# Fitting a minibinder to a Kocuria DUF1801 protein

The binder covers a patch of strands and loops on a DUF1801 domain-containing protein from Kocuria, where aromatic rings mingle with positively charged side chains. All structures and binding effects described here are computed, not measured in a laboratory.

Target sequence: MPMPKGIGAEDYSARLEPHQRPHLEALRDLSRRVAPHAREVLKWNQPTYVLDDNTTLGMLWNFKHHCSLRFTPEFFAPRQSRVAAAGEGYGAGFIKLPYDRPLPITLLESLMRDRLPDQGA

Starting binder, 68 residues: GISEEDIRRLVERVAELVRRGADPDFMEQVLDVLLSLSDAVKQSGSSPEARQMLEDAIQMVSRYLNEN

Computed backbone of the complex, before any changes:
Amino acid sequence: MPMPKGIGAEDYSARLEPHQRPHLEALRDLSRRVAPHAREVLKWNQPTYVLDDNTTLGMLWNFKHHCSLRFTPEFFAPRQSRVAAAGEGYGAGFIKLPYDRPLPITLLESLMRDRLPDQGA
Amino acid sequence: GISEEDIRRLVERVAELVRRGADPDFMEQVLDVLLSLSDAVKQSGSSPEARQMLEDAIQMVSRYLNEN
Repeated sequence: MPMPKGIGAEDYSARLEPHQRPHLEALRDLSRRVAPHAREVLKWNQPTYVLDDNTTLGMLWNFKHHCSLRFTPEFFAPRQSRVAAAGEGYGAGFIKLPYDRPLPITLLESLMRDRLPDQGA
Repeated sequence: GISEEDIRRLVERVAELVRRGADPDFMEQVLDVLLSLSDAVKQSGSSPEARQMLEDAIQMVSRYLNEN
């Protein structure tokens, strides 16, 4: 089976350019903090966080000049106004995070926690 | 749902956009569409061929966005 070899956190970070690494490492740390039981897997070489019920918390995408935190369009559509009000760029299912701007950690954490199952229900 | 023929036409158009050097901001929106479609196709049990065409297109656009 011609699987990619040992795909994991160390391999991903080593492939990042230096200007990308601080943002992507911070996003991985945030994702693990928000969902400590989620599995981190690489899909299309991008960190993907899979919850116990096999739904996806989100994906991190590193591009040349920005990275993106991707959810789904269905989940993200009602939350786009909150992202726009914070002054951040976005698409149908993702928020754009330029490497030359600070990460809006509180906003990102809020979005990720909205994705988690309700523990008190 | 989306037909396999619609998937093929979309993938062919994506390849053309990459060859022409389409605007990266537009191509990230295309990537988002491809990813959403991949999720839907996996849930519907579409043919392995249709799923592979989408996987290849996603990789192509991902590489493009890392280079541009």

The binder's helix 2 sets L31 and L35 against target aromatics, while its D25 and D32 form salt bridges with target K96 and R70, respectively. Helix 3 stretches from target W44 to K64. Each mutant is built on and compared with the current lead, initially the starting design, and mutations carry forward only where stated.

## I58→L

Q: Is the I58→L mutant predicted to bind less well than the current lead?

A: Yes, less well. Both isoleucine and leucine rest against target W44 from helix 3. The contacts do not explain the loss, though isoleucine's branching may fit the ring better.

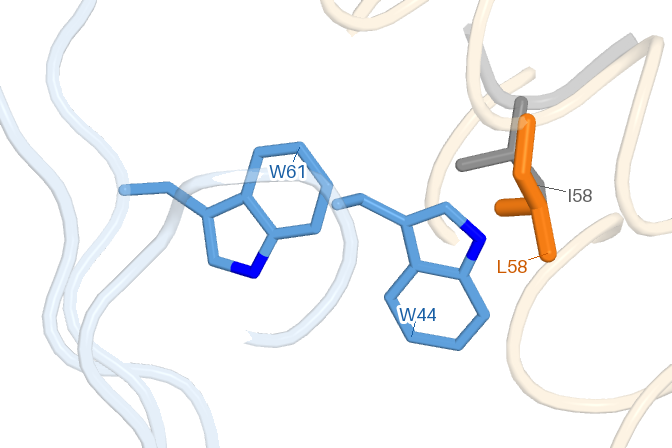
I58→L beside target W44 and W61, with the old side chain gray, the new one orange and target residues blue. Here and below, any dashes link polar atoms that lie close in one sampled model; the discussion ignores those that don't recur across predictions.

## L31→F

Q: Does L31→F represent an improvement in predicted binding?

A: No, it is neither better nor worse. On helix 2, phenylalanine meets target W61 and F63 just as leucine does. Target W61 gains contact with binder E28 and loses it with binder S62. The site appears to accept a larger hydrophobic group without rewarding it.

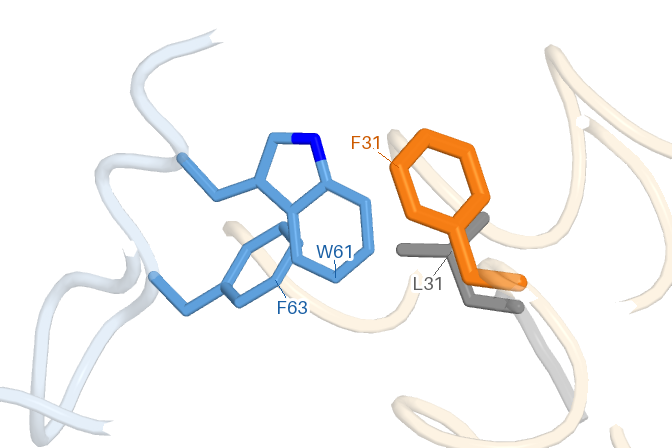
L31→F beside target W61 and F63.

## E28→R + L31→K + E55→M + L65→Q

Q: Tighter or looser binding after E28→R + L31→K + E55→M + L65→Q?

A: Far looser, by prediction, and the binder cannot be reliably placed. In the current lead, E28 hydrogen-bonds to target H66 and S68, E55 to target W44, and both leucines touch target F63. Adding positive charge near a basic surface while removing those leucines plausibly hurts, but no mutation can be singled out.

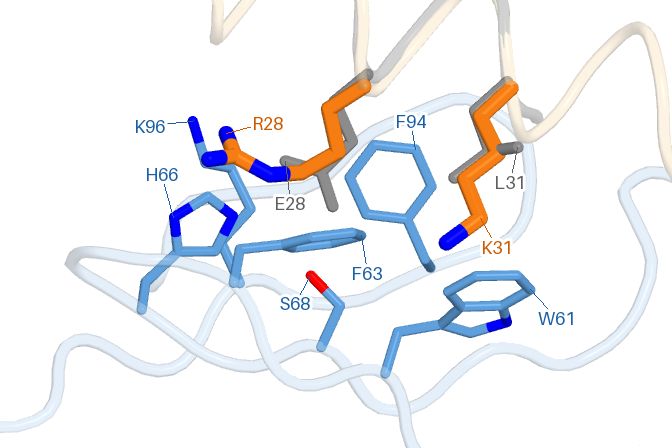
E28→R + L31→K laid onto the earlier pose, near target W61, F63, H66 and S68.

## D25→Q + L31→V

Q: If the binder carries D25→Q + L31→V, does its modelled binding get stronger?

A: No, it weakens greatly. On helix 2, Q25 offers target K96 a hydrogen bond in place of a salt bridge. The shorter V31 touches target W61 and R70 but loses F63. Either loss could matter, and new hydrogen bonds from binder S62 apparently fail to compensate.

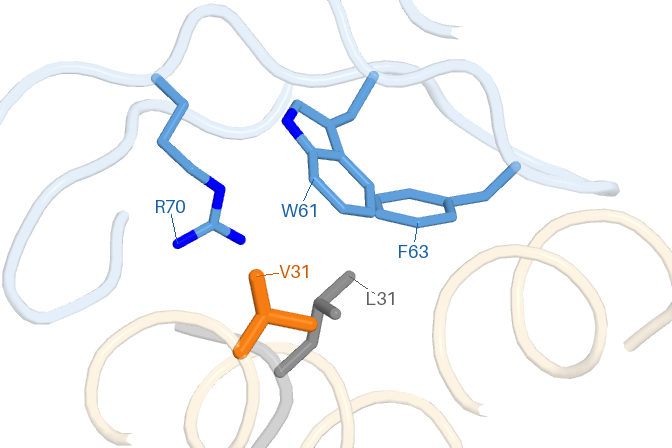
L31→V beside target W61, F63 and R70.

## I58→N

Q: Does I58→N undermine the current lead's predicted binding?

A: Yes, it does. Asparagine still lies against target W44, but presents a polar amide where isoleucine offers hydrocarbon. Since leucine also falls short here, both shape and hydrophobicity probably count.

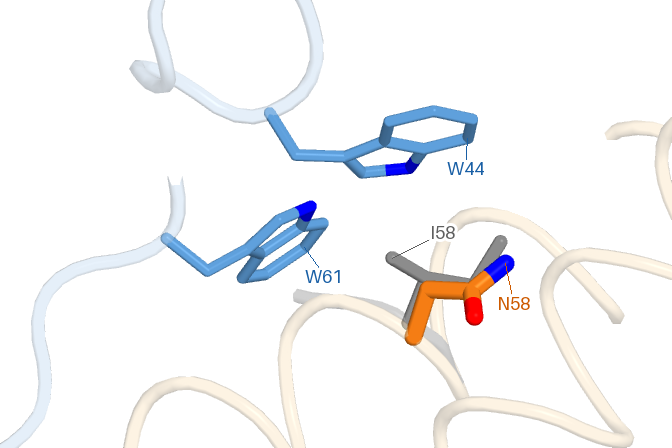
I58→N beside target W44 and W61.

## Q29→K + E55→N

Q: Is the Q29→K + E55→N mutant expected to bind less well than the current lead?

A: No, it is expected to bind better, and both mutations carry forward. On helix 2, K29 grazes target F94, whereas Q29 has no steady partner. On helix 3, N55 keeps glutamate's hydrogen bond to target W44 without lying against the ring. Binder E67 gains a backbone hydrogen bond to target K64, while binder S62 eases off target W61. Neither mutation can take sole credit.

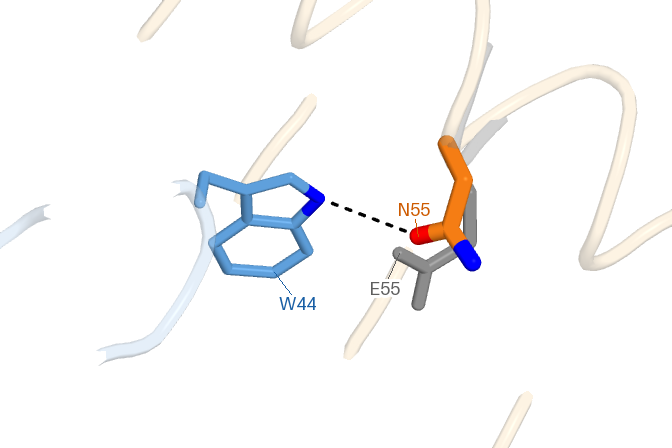
E55→N beside target W44.

## D32→S

Q: Is D32→S an improvement in computed binding?

A: No, binding is about the same. Aspartate on helix 2 pairs with target R70, hydrogen-bonds to the G93 backbone and touches F94. Serine instead hydrogen-bonds to target R70 and the A92 backbone. Binder S36 and E67 lose hydrogen bonds while binder S62 and N66 gain packing, so the changes may cancel.

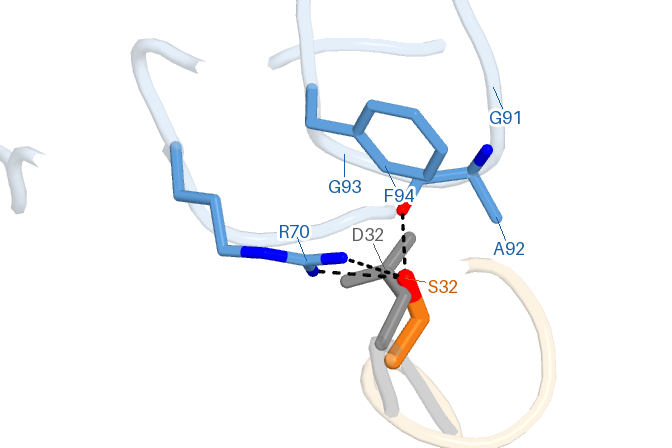
D32→S among target R70, A92, G93 and F94.

## L31→F + L65→D

Q: Is predicted binding tighter or looser after L31→F + L65→D?

A: Much looser, with no dependable bound arrangement. In the current lead, both leucines touch target F63. Because L31→F alone is neutral in the starting design, suspicion falls on L65→D in helix 3, which would put a charge against that ring.

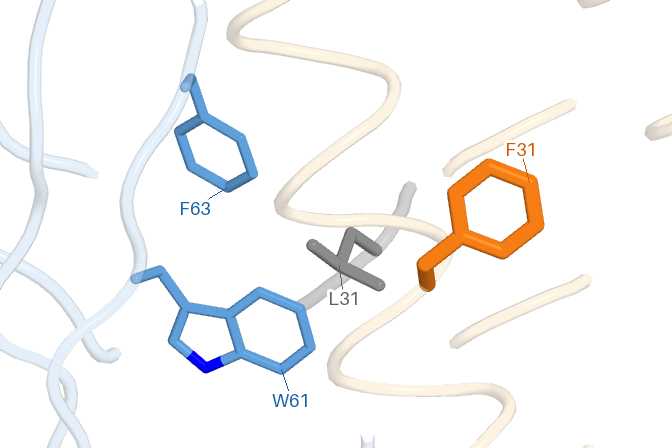
L31→F laid onto the earlier pose, beside target W61 and F63.

## S62→E

Q: With S62→E, does the binder's predicted hold get stronger?

A: No, it weakens. Serine on helix 3 only brushes target Q46 and W61, while glutamate hydrogen-bonds to Q46 and presses against W61. These added contacts do not explain the decline, though stripping water from a carboxylate may cost more than they return.

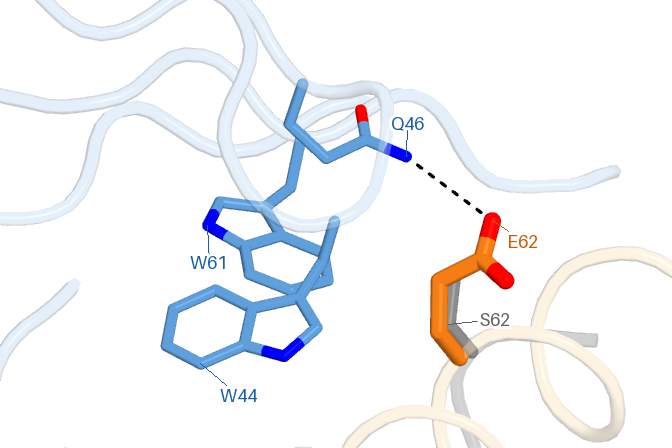
S62→E among target W44, Q46 and W61.

## L31→I + D32→Y + L65→W + N66→D

Q: Does L31→I + D32→Y + L65→W + N66→D undermine what the current lead does well?

A: Yes, predicted binding falls sharply, and the binder shifts on the target. Its I31 and W65 retain their aromatic partners, and D66 gains a salt bridge to target R15. However, Y32 leaves target R70 for F63, H66 and S68, and binder D25, E28 and S36 lose their respective links to target K96, S68 and R70. The added bulk may disrupt helix 2's polar network.

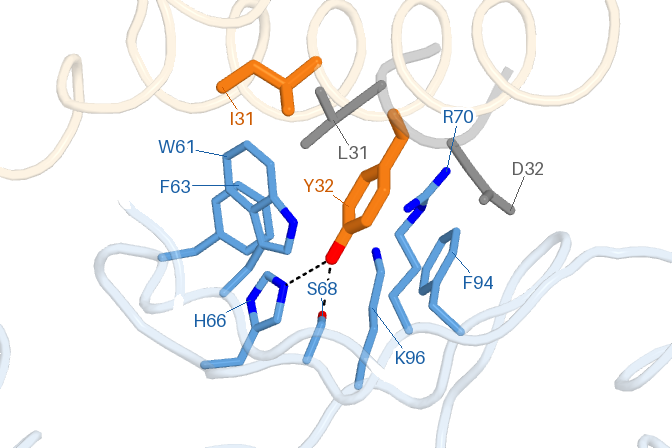
D32→Y + L31→I near target W61, F63, H66, S68 and R70.

## L17→A + N68→Q

Q: Does the L17→A + N68→Q mutant bind less well than the current lead, as modelled?

A: Yes, less well. Binder position 17, on helix 1, has no steady target contact either way, and the terminal residue 68 only skims target K64 and H65. The contacts leave the loss unexplained, although alanine might support the binder's own fold less well.

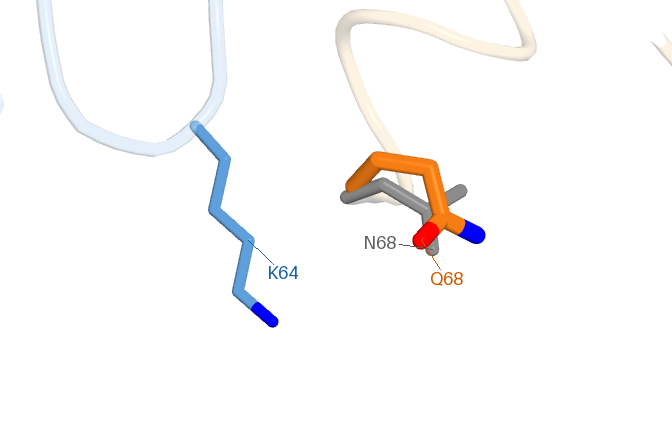
N68→Q beside target K64.

## D32→F + L35→S + L65→D + E67→W

Q: Does D32→F + L35→S + L65→D + E67→W improve predicted binding?

A: No, it is a large regression, and the binder's placement becomes uncertain. The mutations remove D32's charge pairing with target R70 and the leucines covering target W44, W61 and F63. E67's bond to target K64 involves backbone and may be less sensitive. Lost hydrophobic cover probably contributes, but the effects cannot be separated.

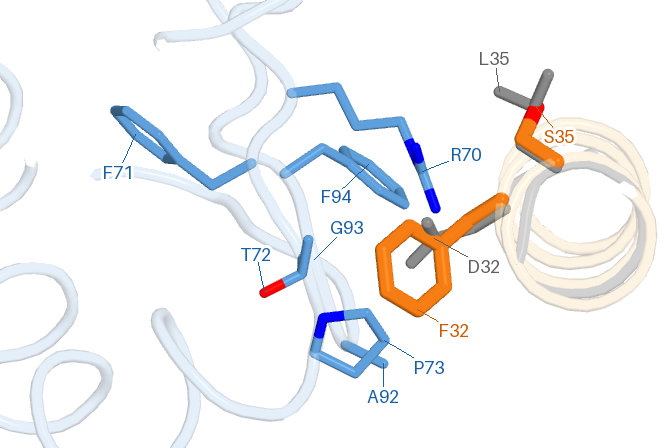
D32→F + L35→S laid onto the earlier pose, near target R70, P73 and F94.

## E67→L

Q: Tighter or looser modelled binding after E67→L?

A: Neither, really. At the end of helix 3, leucine preserves the backbone hydrogen bond to target K64, which suggests that the glutamate side chain adds little.

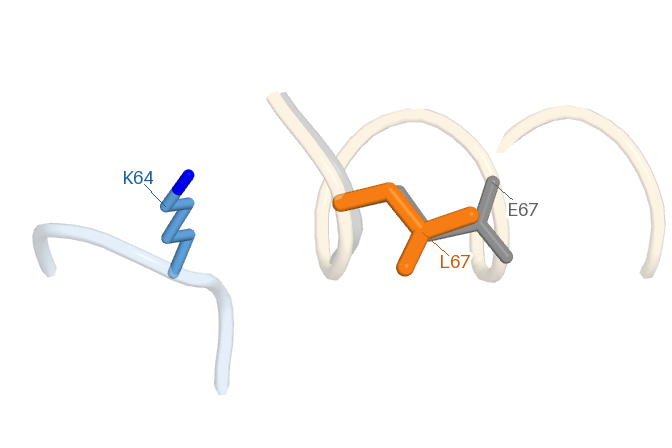
E67→L beside target K64.

## S36→G

Q: If the binder carries S36→G, is binding expected to strengthen?

A: No, it is expected to weaken. Serine hydrogen-bonds to target R70, which glycine hardly reaches, and binder E67 also loses its bond to target K64. Glycine's flexibility may additionally loosen helix 2.

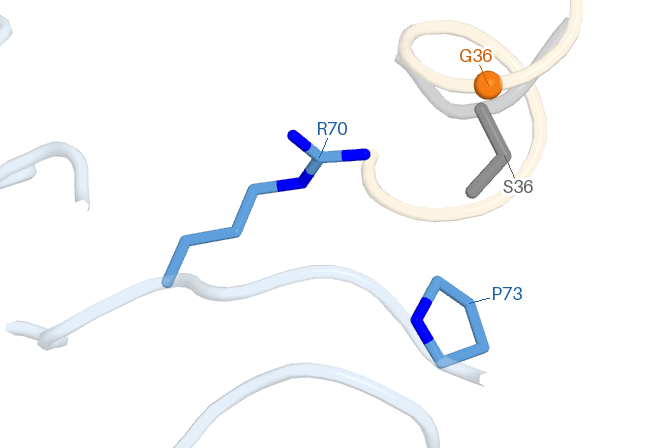
S36→G beside target R70 and P73.

## L35→I

Q: Does L35→I undermine the current lead's computed binding?

A: No, it builds on it, and the mutation carries forward. Both side chains reach from helix 2 to target W44, W61 and R70. The unchanged partners do not account for the gain, but branching nearer the backbone may give a snugger fit.

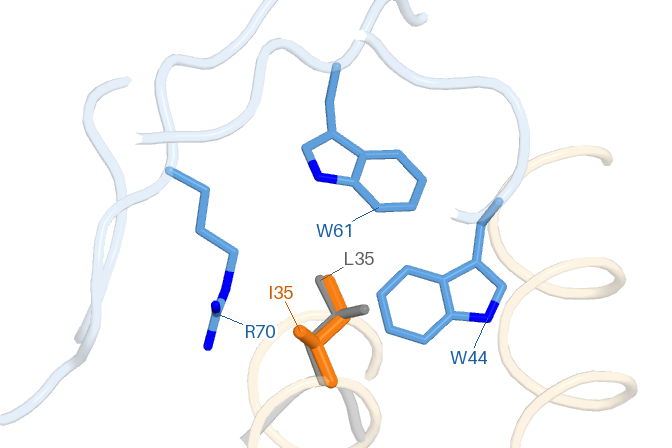
L35→I among target W44, W61 and R70.

## D25→I + L31→K + D32→Y + L65→F

Q: Is the D25→I + L31→K + D32→Y + L65→F mutant predicted to bind less well than the current lead?

A: Yes, far less well, and no trustworthy complex emerges. The aspartates that pair with target K96 and R70 disappear, lysine replaces a leucine facing target W61 and F63, and binder position 65 grows bulkier. Together they probably spoil the match in both charge and shape.

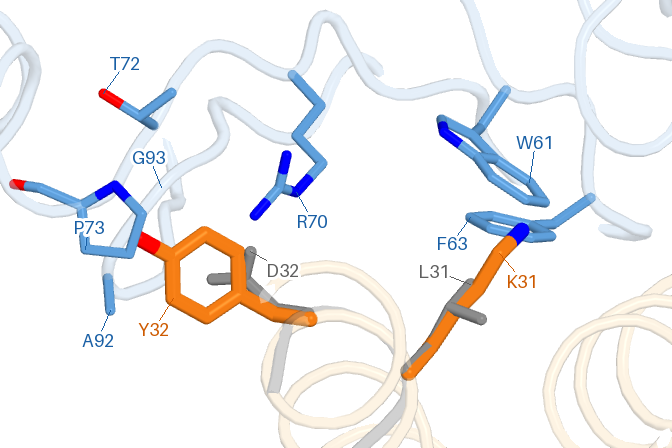
D32→Y + L31→K laid onto the earlier pose, near target W61, F63 and R70.

## E28→D + N68→Q

Q: Does E28→D + N68→Q represent an improvement in modelled binding?

A: No, a large regression. On helix 2, the shorter D28 keeps target H66 and F94 and gains a salt bridge to R70, but loses S68 and F63. Binder Q68 adds a backbone hydrogen bond to target H65, while binder L65 and N66 lose their bonds to target K64 and N62. Glutamate's reach seems valuable, although it is not tested alone.

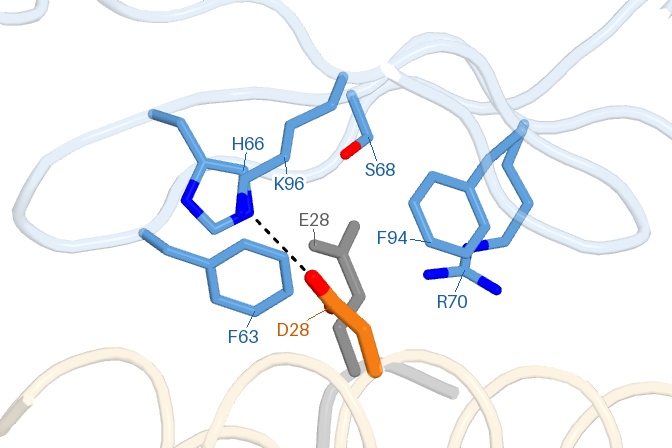
E28→D among target F63, H66, S68, R70 and F94.

## K29→N + N55→D + Q59→F + N68→Q

Q: Tighter or looser binding after K29→N + N55→D + Q59→F + N68→Q?

A: Tighter, by prediction, and all four carry forward. Binder N29 trades a glancing contact with target F94 for a hydrogen bond to the A92 backbone. On helix 3, F59 lies against target W44, which glutamine only grazes, and D55 keeps the hydrogen bond there. Binder Q68 stays peripheral, E28 and L31 engage target R70 as I35 releases it, and L65 loses its backbone bond. The new ring contact and hydrogen bond are plausible contributors, though neither is isolated.

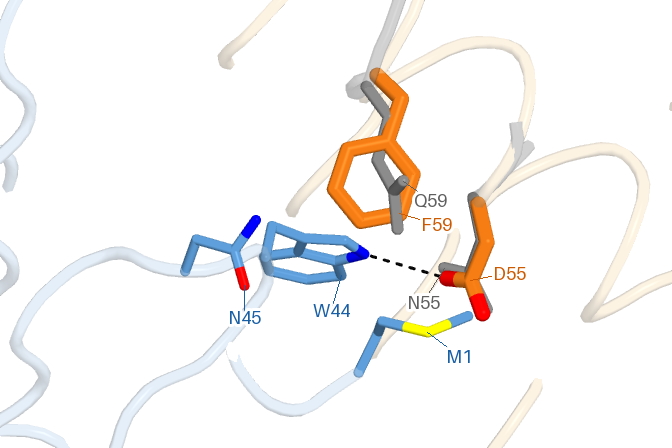
Q59→F + N55→D near target M1, W44 and N45.

## The resulting design

This last mutant is the best overall, with far better predicted binding than the start. It differs from the starting design by Q29→N + L35→I + E55→D + Q59→F + N68→Q.

Final sequence: GISEEDIRRLVERVAELVRRGADPDFMENVLDVLISLSDAVKQSGSSPEARQMLDDAIFMVSRYLNEQ

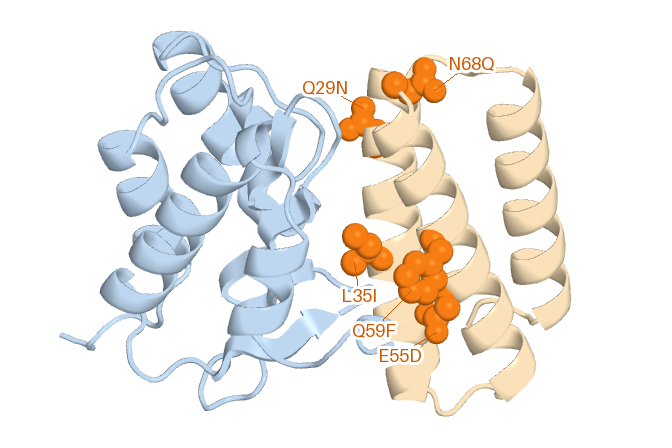
The final complex, with the target pale blue, the binder pale orange and side chains that differ from the start as orange spheres.

## What this target wants

The predictions favor well-shaped hydrophobic cover over target W44, W61 and F63. On the binder, that means isoleucine at 35 and 58, leucine or phenylalanine at 31, leucine at 65 and possibly phenylalanine at 59.

Alongside that patch, they favor polar binder residues: D25 for target K96, the long E28 for target H66, S68 and R70, and S36 plus aspartate or serine at 32 near R70. Short hydrogen-bonding side chains at binder 29 and 55 suit the target's A92 backbone and W44, though these, like positions 25, 28, 59 and 65, are judged only in combinations.

The predictions argue against glycine at binder 36 and glutamate at 62, and against combinations that put charge at 31 or 65 or a bulky ring at 32. Extra contacts alone do not guarantee better predicted binding, and a simple change in branching can move it either way.